Target: thioredoxin domain-containing protein from Gammaproteobacteria. MIWFTGPECRVCQGLKPKMGELVASRFPRLACHQIDCAKTPEAAAQHQVFTVPTLLVFFEGQPFLRKTRSFSLAELSADLERPYSLFFQYPVKVF
Starting binder, the first incumbent: DSEEEFIKAVRELLNALAEKVKELLESGKMSRELFEEEFKEVKDKVMKRIREKGYSEEIARIADLRLNITHDKLEKVVDKYLNQ

This is the structural model for those sequences.
Amino acid sequence: MIWFTGPECRVCQGLKPKMGELVASRFPRLACHQIDCAKTPEAAAQHQVFTVPTLLVFFEGQPFLRKTRSFSLAELSADLERPYSLFFQYPVKVF
Amino acid sequence: DSEEEFIKAVRELLNALAEKVKELLESGKMSRELFEEEFKEVKDKVMKRIREKGYSEEIARIADLRLNITHDKLEKVVDKYLNQ
């Protein structure tokens, strides 16, 4: 997953420790990356990120979920629980 | 539950597709058009089953995720082979 932040984002500051705890405890097989939109504006533009915080969840490079502006970690966890479980339980083997 | 069994069935269809692609590559019969036709056949079966059974939007999104990941992985292998 990729989450987009900015230097002046107070919501991002509050989410950062809780996001790390959520991923480590509930979704440890999702890679988590933070992008500062001020430092890497090309990445934000490429993903059409116009506000922060924005969270993009990918499974093996495929976009699955987009949360922007105001979202709760409870909402995120509820949306990811079953897709995460089914994705990792039933992998497709490409030779 | 029936929705989980469906996701398992989607995995099995995609595993079978991957094996068919491997065979076509090894025999030299693969083309980009044939790959997309074979993939479309699997995708159409999956989408038809979702429509007929009325699976949840969540399950449809998970199936779509699997279809798209598998398409991208196989496409890269096919393209690499065809560009040799």

The structures below are computer models, and the effects on binding are estimates drawn from them that no experiment has yet tested.

## Mutant 1: position 65

Problem: Leu65 sits on helix 3 of the binder. What happens if L65V trims it?

Solution: Predicted binding is improved, and L65V is carried forward. Leu65 packs on the target's Phe59, Phe64 and Phe87, whereas Val65 keeps only Phe64. Its neighbor Ile62 gives up the target's Leu86 but gains Phe59 and Phe64. Perhaps the smaller side chain leaves Ile62 room among these aromatic rings.

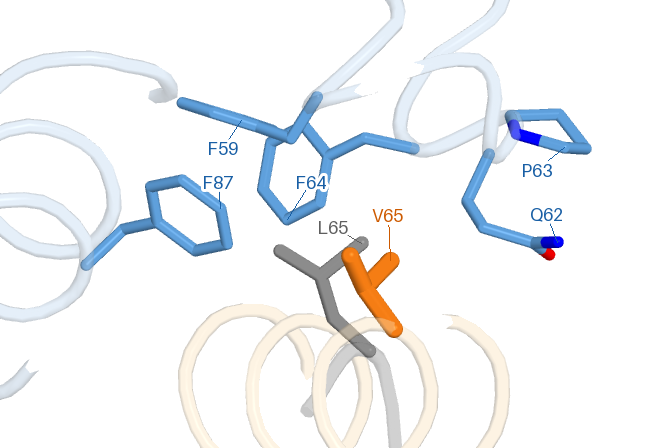
L65V in close-up, with the old side chain gray, the new one orange and the target's Phe59, Gln62, Pro63, Phe64 and Phe87 blue. The close-ups each come from a single predicted structure, whose polar contacts are dashed; some don't hold up in repeat predictions, and the text doesn't count them.

## Mutant 2: positions 15, 18 and 61

Problem: Three mutations arrive together: N15Q and A18S on helix 1, and R61K on helix 3. Do they help as a set?

Solution: The set is favored by the calculation, and all three join the incumbent. Gln15 still hydrogen-bonds to the backbone of the target's Lys93, as Asn15 does, and now packs on Val92, probably because it is longer. Ser18 has only marginal contact where Ala18 packs on the target's Phe95. Lys61 keeps the packing on Phe64 but loses Arg61's hydrogen bond to that residue's backbone. The gain belongs to the set, not to any one mutation.

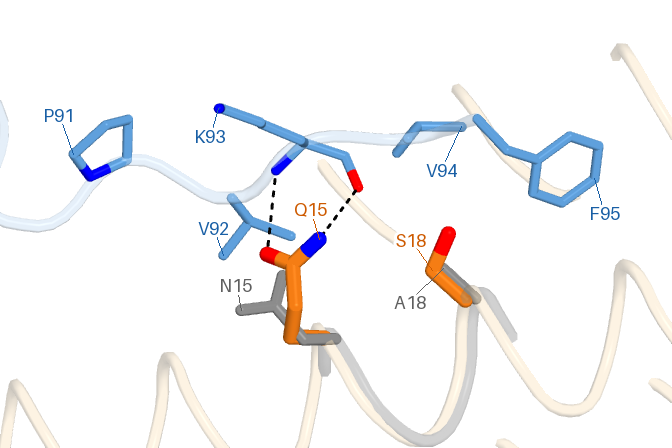
N15Q and A18S beside the target's Pro91, Val92, Lys93, Val94 and Phe95.

## Mutant 3: positions 4, 22 and 69

Problem: E4F and K22Y add aromatic rings to helix 1, while I69S puts a small polar group on helix 3. How does the target receive them?

Solution: Predicted binding is reduced, so the incumbent stays. Phe4 still packs on the target's Leu86 and Tyr90 but loses Glu4's hydrogen bonds to Gln89 and Tyr90, which a hydrocarbon ring cannot replace. Tyr22 has little contact with Phe95, on which Lys22 packs. Ser69 hydrogen-bonds to Glu60 but no longer packs on Gln62 and Phe87. The three effects cannot be separated.

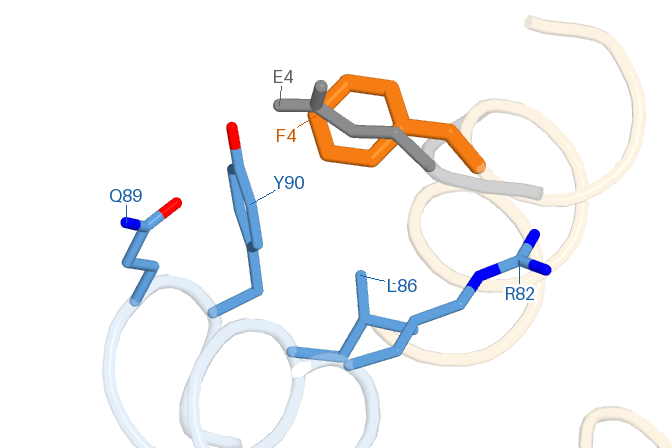
E4F beside the target's Arg82, Leu86, Gln89 and Tyr90.

## Mutant 4: position 1

Problem: Asp1 lies in the loop that starts the binder. D1E keeps its negative charge and adds length. Is the swap neutral?

Solution: It is disfavored by the calculation, and Asp1 remains. Asp1 forms a salt bridge with the target's Arg82, while Glu1 settles into no steady contact. Charge alone seems not to be enough here; the length of the side chain may matter too.

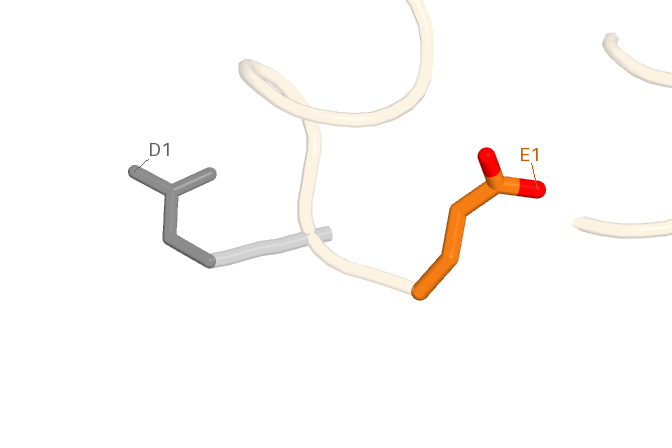
D1E, with the old binder laid onto the new pose; no target residue is close enough to be drawn.

## Mutant 5: positions 43, 70 and 77

Problem: K43A falls on helix 2, and T70I and V77K on helix 3. What do they do together?

Solution: Predicted binding is unchanged, and none is adopted. Position 43 has no steady target contact before or after. Ile70 packs on the target's Val92 and Val94, which Thr70 only grazes. Lys77 keeps Val77's packing on Phe95, adds Val94 and hydrogen-bonds to the backbone of Phe95. Why these extra contacts bring no predicted gain is not clear from the model.

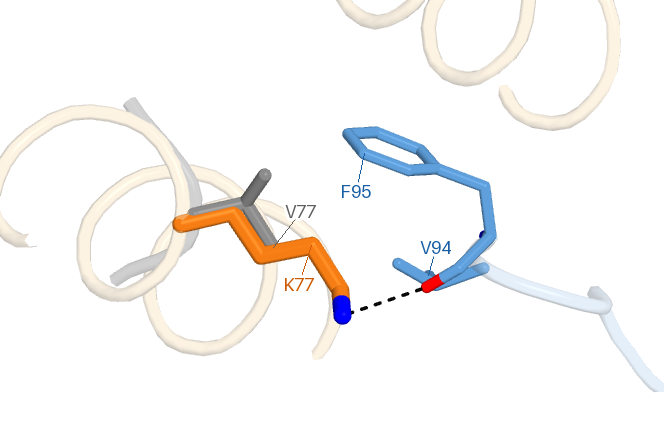
V77K beside the target's Val94 and Phe95.

## Mutant 6: positions 4, 11 and 14

Problem: E4D, R11K and L14F all lie on helix 1. The first two keep their charge, and the third swaps an aliphatic group for a ring. Can the helix absorb all three?

Solution: Predicted binding is strongly reduced, and the incumbent stands. Asp4 gains a salt bridge with the target's Arg82 but loses Glu4's contacts with Gln89 and Tyr90. Lys11 keeps only Tyr90, giving up Pro91, Val92 and a hydrogen bond to the backbone of Pro91. Phe14 loses Leu14's packing on Val92. Shorter reach at positions 4 and 11 may contribute, though the shares cannot be divided.

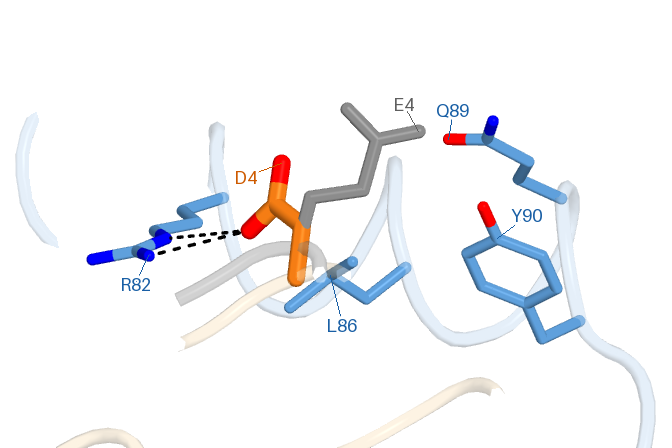
E4D beside the target's Arg82, Leu86, Gln89 and Tyr90.

## Mutant 7: position 61

Problem: K61M swaps a charged chain on helix 3 for an uncharged one of similar length. Does the charge matter?

Solution: With Met61, predicted binding is reduced, so Lys61 stays. Both side chains pack on the target's Phe64, so the direct contacts do not explain the drop.

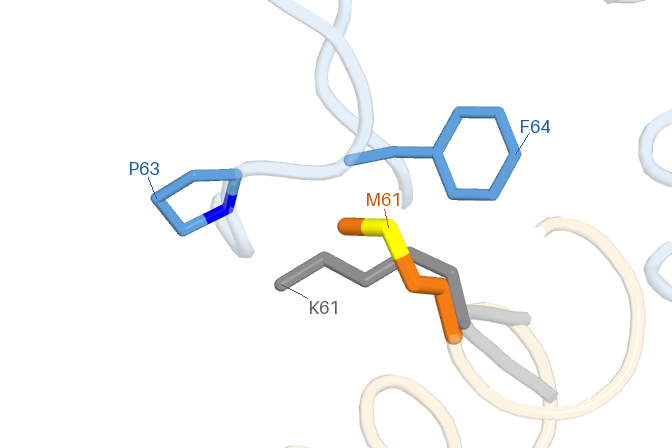
K61M beside the target's Pro63 and Phe64.

## Mutant 8: position 25

Problem: L25I moves a branch on a helix 1 side chain without changing its size. Is the target sensitive to that?

Solution: Predicted binding is unchanged, and Leu25 is kept. Leu25 packs on the target's Phe95, and Ile25 touches it only lightly. Other binder residues also pack on that ring, which may soften the loss.

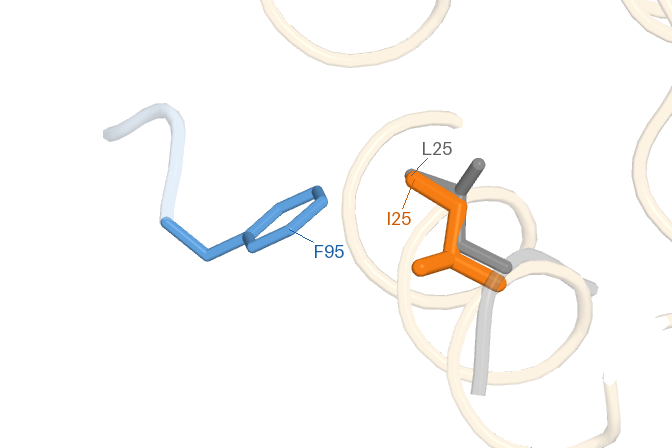
L25I beside the target's Phe95.

## Mutant 9: position 9

Problem: A9S adds one hydroxyl group to helix 1. Does so small a mutation register?

Solution: The calculation sees no difference, and Ala9 stays. Neither residue has a steady target contact, which fits the flat result. The model also loses the packing of the binder's Leu74 on the target's Phe95, at no visible cost.

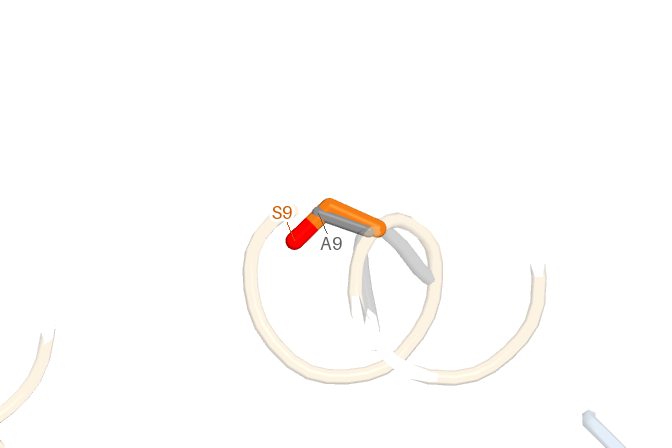
A9S in close-up; no target residue is close enough to be drawn.

## Mutant 10: position 62

Problem: Ile62 lies on helix 3. What does I62L, a change of shape at equal size, do?

Solution: Predicted binding is unchanged, and the incumbent keeps Ile62. Both residues pack on the target's Phe59, Phe64, Pro83 and Phe87, and Leu62 adds Leu86. The two are equally greasy, which may be why the site accepts either.

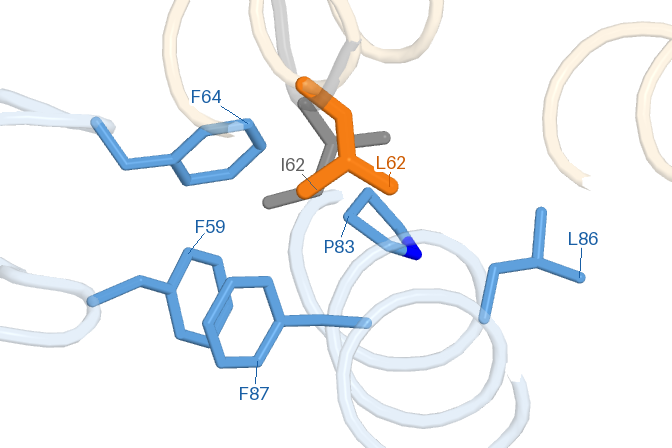
I62L beside the target's Phe59, Phe64, Pro83, Leu86 and Phe87.

## Mutant 11: position 1 again

Problem: D1L removes the charge from the first residue altogether. Can a greasy side chain serve there?

Solution: The mutation is disfavored by the calculation, and Asp1 stays. Leu1 cannot form the salt bridge with the target's Arg82 and finds no steady contact. The binder's Glu3 and Glu58 both bridge to Arg82 instead, yet the predicted loss remains. Glu4 also loses its hydrogen bond to Gln89.

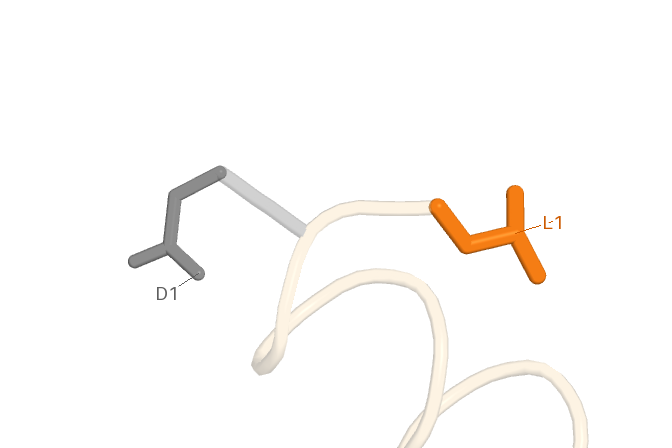
D1L, with the old binder laid onto the new pose; no target residue is close enough to be drawn.

## Mutant 12: position 66

Problem: R66Q replaces a long, charged helix 3 side chain with a shorter, neutral one that can still hydrogen-bond. Is that enough?

Solution: Predicted binding is reduced, and Arg66 is retained. Arg66 hydrogen-bonds to the backbone of the target's Phe87 and Tyr90 and packs on Phe87, Pro91 and Val92. Gln66 keeps only Val92, probably because it is too short to span the rest.

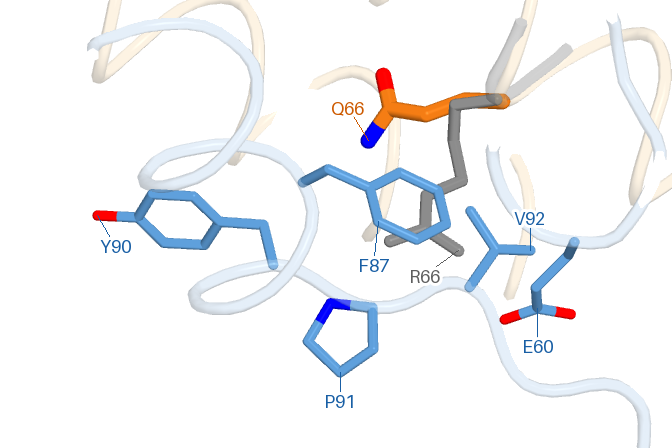
R66Q beside the target's Glu60, Phe87, Tyr90, Pro91 and Val92.

## Mutant 13: positions 1, 4 and 66

Problem: D1E returns, joined by E4Y on helix 1 and R66K on helix 3. How does the trio fare?

Solution: Predicted binding is strongly reduced, and nothing is adopted. Glu1 again lacks the bridge to the target's Arg82. Tyr4 packs on Leu86 and Tyr90 but loses Glu4's hydrogen bonds to Gln89 and Tyr90. Lys66 keeps both backbone hydrogen bonds yet drops Pro91 and Val92. D1E is disfavored on its own; the other two shares are unknown.

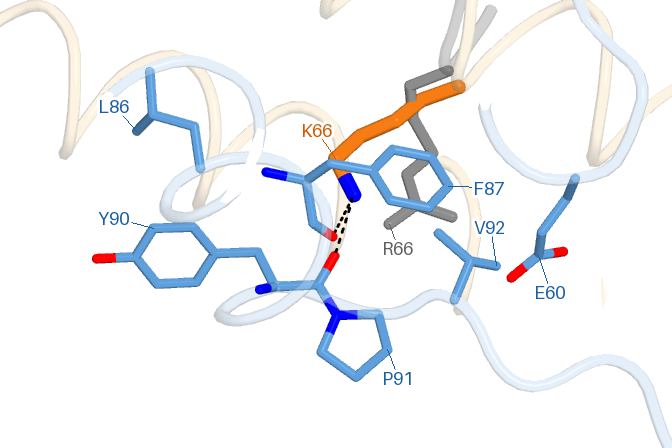
R66K beside the target's Glu60, Leu86, Phe87, Tyr90, Pro91 and Val92.

## Mutant 14: positions 3, 15 and 66

Problem: E3K and Q15K bring positive charge to helix 1, alongside R66Q on helix 3. What follows?

Solution: The combination is strongly disfavored, and the incumbent holds. The model does not place this mutant reliably, so its new contacts cannot be read. R66Q is disfavored alone; the added lysines may also suffer repulsion from the target's Arg82 and Lys93.

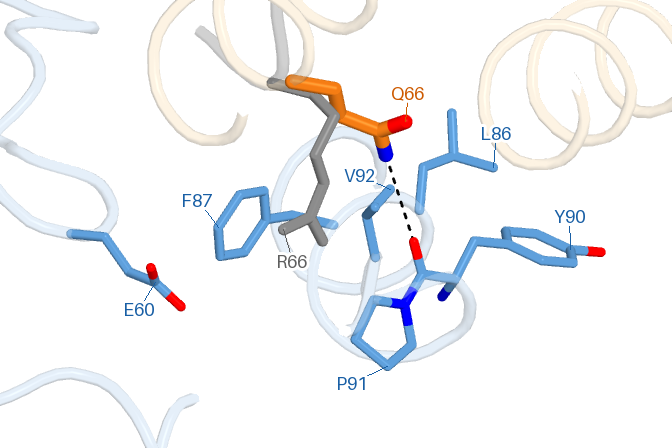
R66Q beside the target's Glu60, Leu86, Phe87, Tyr90, Pro91 and Val92.

## Mutant 15: positions 8, 11 and 14

Problem: K8S, R11P and L14F fall along one stretch of helix 1. Can it take them?

Solution: Predicted binding falls sharply, and all three are dropped. Ser8 still packs on the target's Tyr90, as Lys8 does. Pro11 loses Arg11's contacts with Pro91 and Val92, and Phe14 loses Val92. Proline commonly disrupts helices, a plausible part of the trouble, but the mutations are not tested apart here.

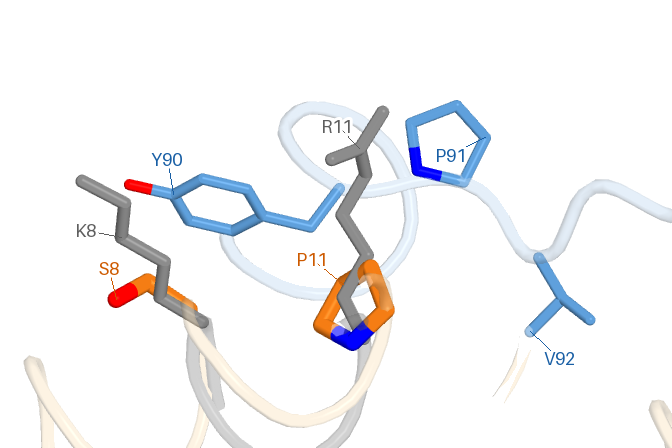
R11P and K8S beside the target's Tyr90, Pro91 and Val92.

## Mutant 16: position 77

Problem: V77K, seen earlier in company, now stands alone near the end of helix 3. What is its own effect?

Solution: There is none to speak of: predicted binding is unchanged, and Val77 stays. Lys77 packs on the target's Phe95 just as Val77 does and adds a hydrogen bond to its backbone. The long carbon chain of lysine may explain how it preserves the packing.

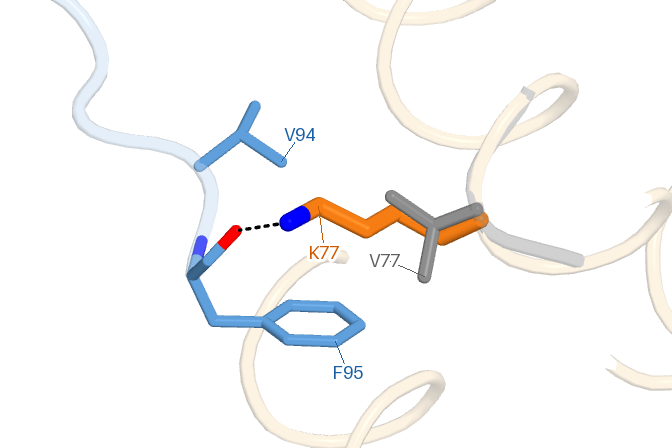
V77K beside the target's Val94 and Phe95.

## Mutant 17: position 21

Problem: V21I adds one carbon to a helix 1 side chain. Does more grease help?

Solution: Predicted binding is unchanged, and Val21 is kept. Either residue packs on the target's Phe95, and the extra carbon reaches no new partner.

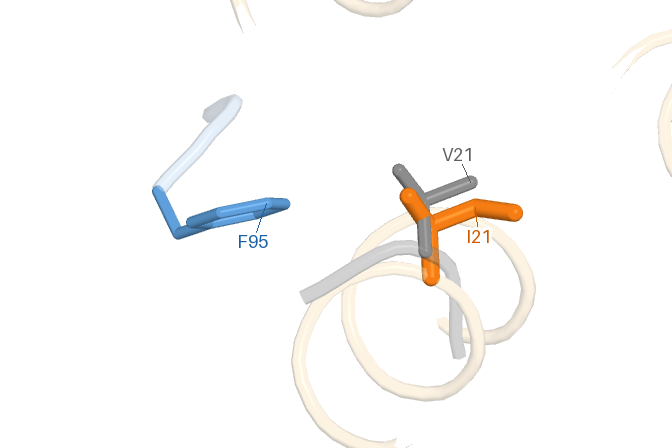
V21I beside the target's Phe95.

## Mutant 18: position 11

Problem: R11L tests Arg11 by itself, trading charge for grease on helix 1. What is the verdict?

Solution: The mutation is strongly disfavored by the calculation, and Arg11 stays. Leu11 still packs on the target's Tyr90 and Val92 but loses Pro91, including the hydrogen bond to its backbone, which a hydrocarbon side chain cannot make. Nearby, Glu4 and Ile7 lose their packing on Leu86.

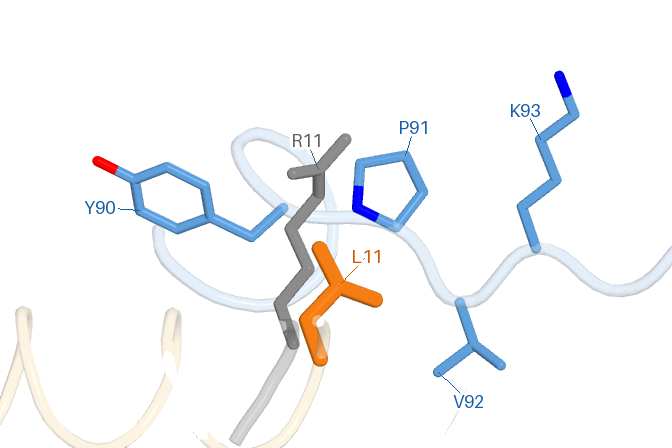
R11L beside the target's Tyr90, Pro91, Val92 and Lys93.

## Mutant 19: positions 15, 68 and 69

Problem: Q15V sits on helix 1, and N68Q and I69W on helix 3. Does this mix of grease, length and bulk suit the site?

Solution: Predicted binding is strongly reduced, and the incumbent is untouched. Val15 loses Gln15's hydrogen bond to the backbone of the target's Lys93 and its packing on Val92. Gln68 keeps Asn68's contact with Gln62. Trp69 retains Glu60 and reaches Val92 and Val94, but gives up Gln62 and Phe87, perhaps because of its bulk. No single mutation can be blamed.

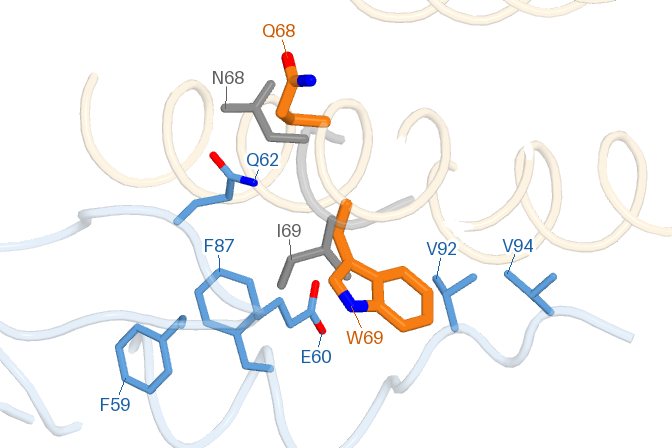
I69W and N68Q beside the target's Phe59, Glu60, Gln62, Phe87, Val92 and Val94.

## What this target wants

The best design by prediction is the second mutant, carrying L65V, N15Q, A18S and R61K.

Final binder: DSEEEFIKAVRELLQALSEKVKELLESGKMSRELFEEEFKEVKDKVMKRIREKGYSEEIAKIADVRLNITHDKLEKVVDKYLNQ

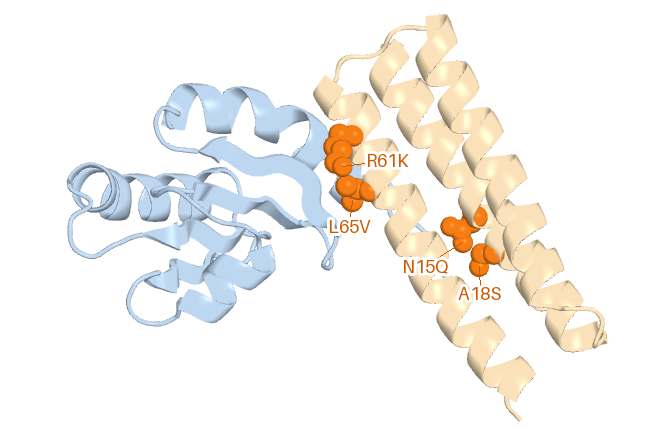
The whole final complex, with the target pale blue, the binder pale orange and the side chains that differ from the start shown as orange spheres.

The predictions favor long, positively charged arginines at positions 11 and 66, where they hydrogen-bond to the target's backbone around Phe87, Tyr90 and Pro91 and pack alongside. Leucine at 11 and glutamine at 66 are each disfavored alone. Position 1 calls for aspartate facing the target's Arg82; neither the longer acid nor a greasy residue replaces it.

Against the target's Phe59, Phe64, Pro83 and Phe87, position 62 wants an aliphatic side chain, isoleucine or leucine alike, with the smaller valine beside it at 65. Lysine is preferred to methionine at 61, for reasons the contacts leave open. Around Phe95, positions 21, 25 and 77 are forgiving, and the substitutions tried there are neither gains nor losses.

Other lessons are weaker, because the mutations came in groups. Glutamate at 4, glutamine at 15, leucine at 14 and isoleucine at 69 look worth keeping, since every set that replaces one of them is disfavored. What to avoid, then, is trading the polar groups that reach the target's backbone for grease, and assuming that a matching charge makes up for a different length.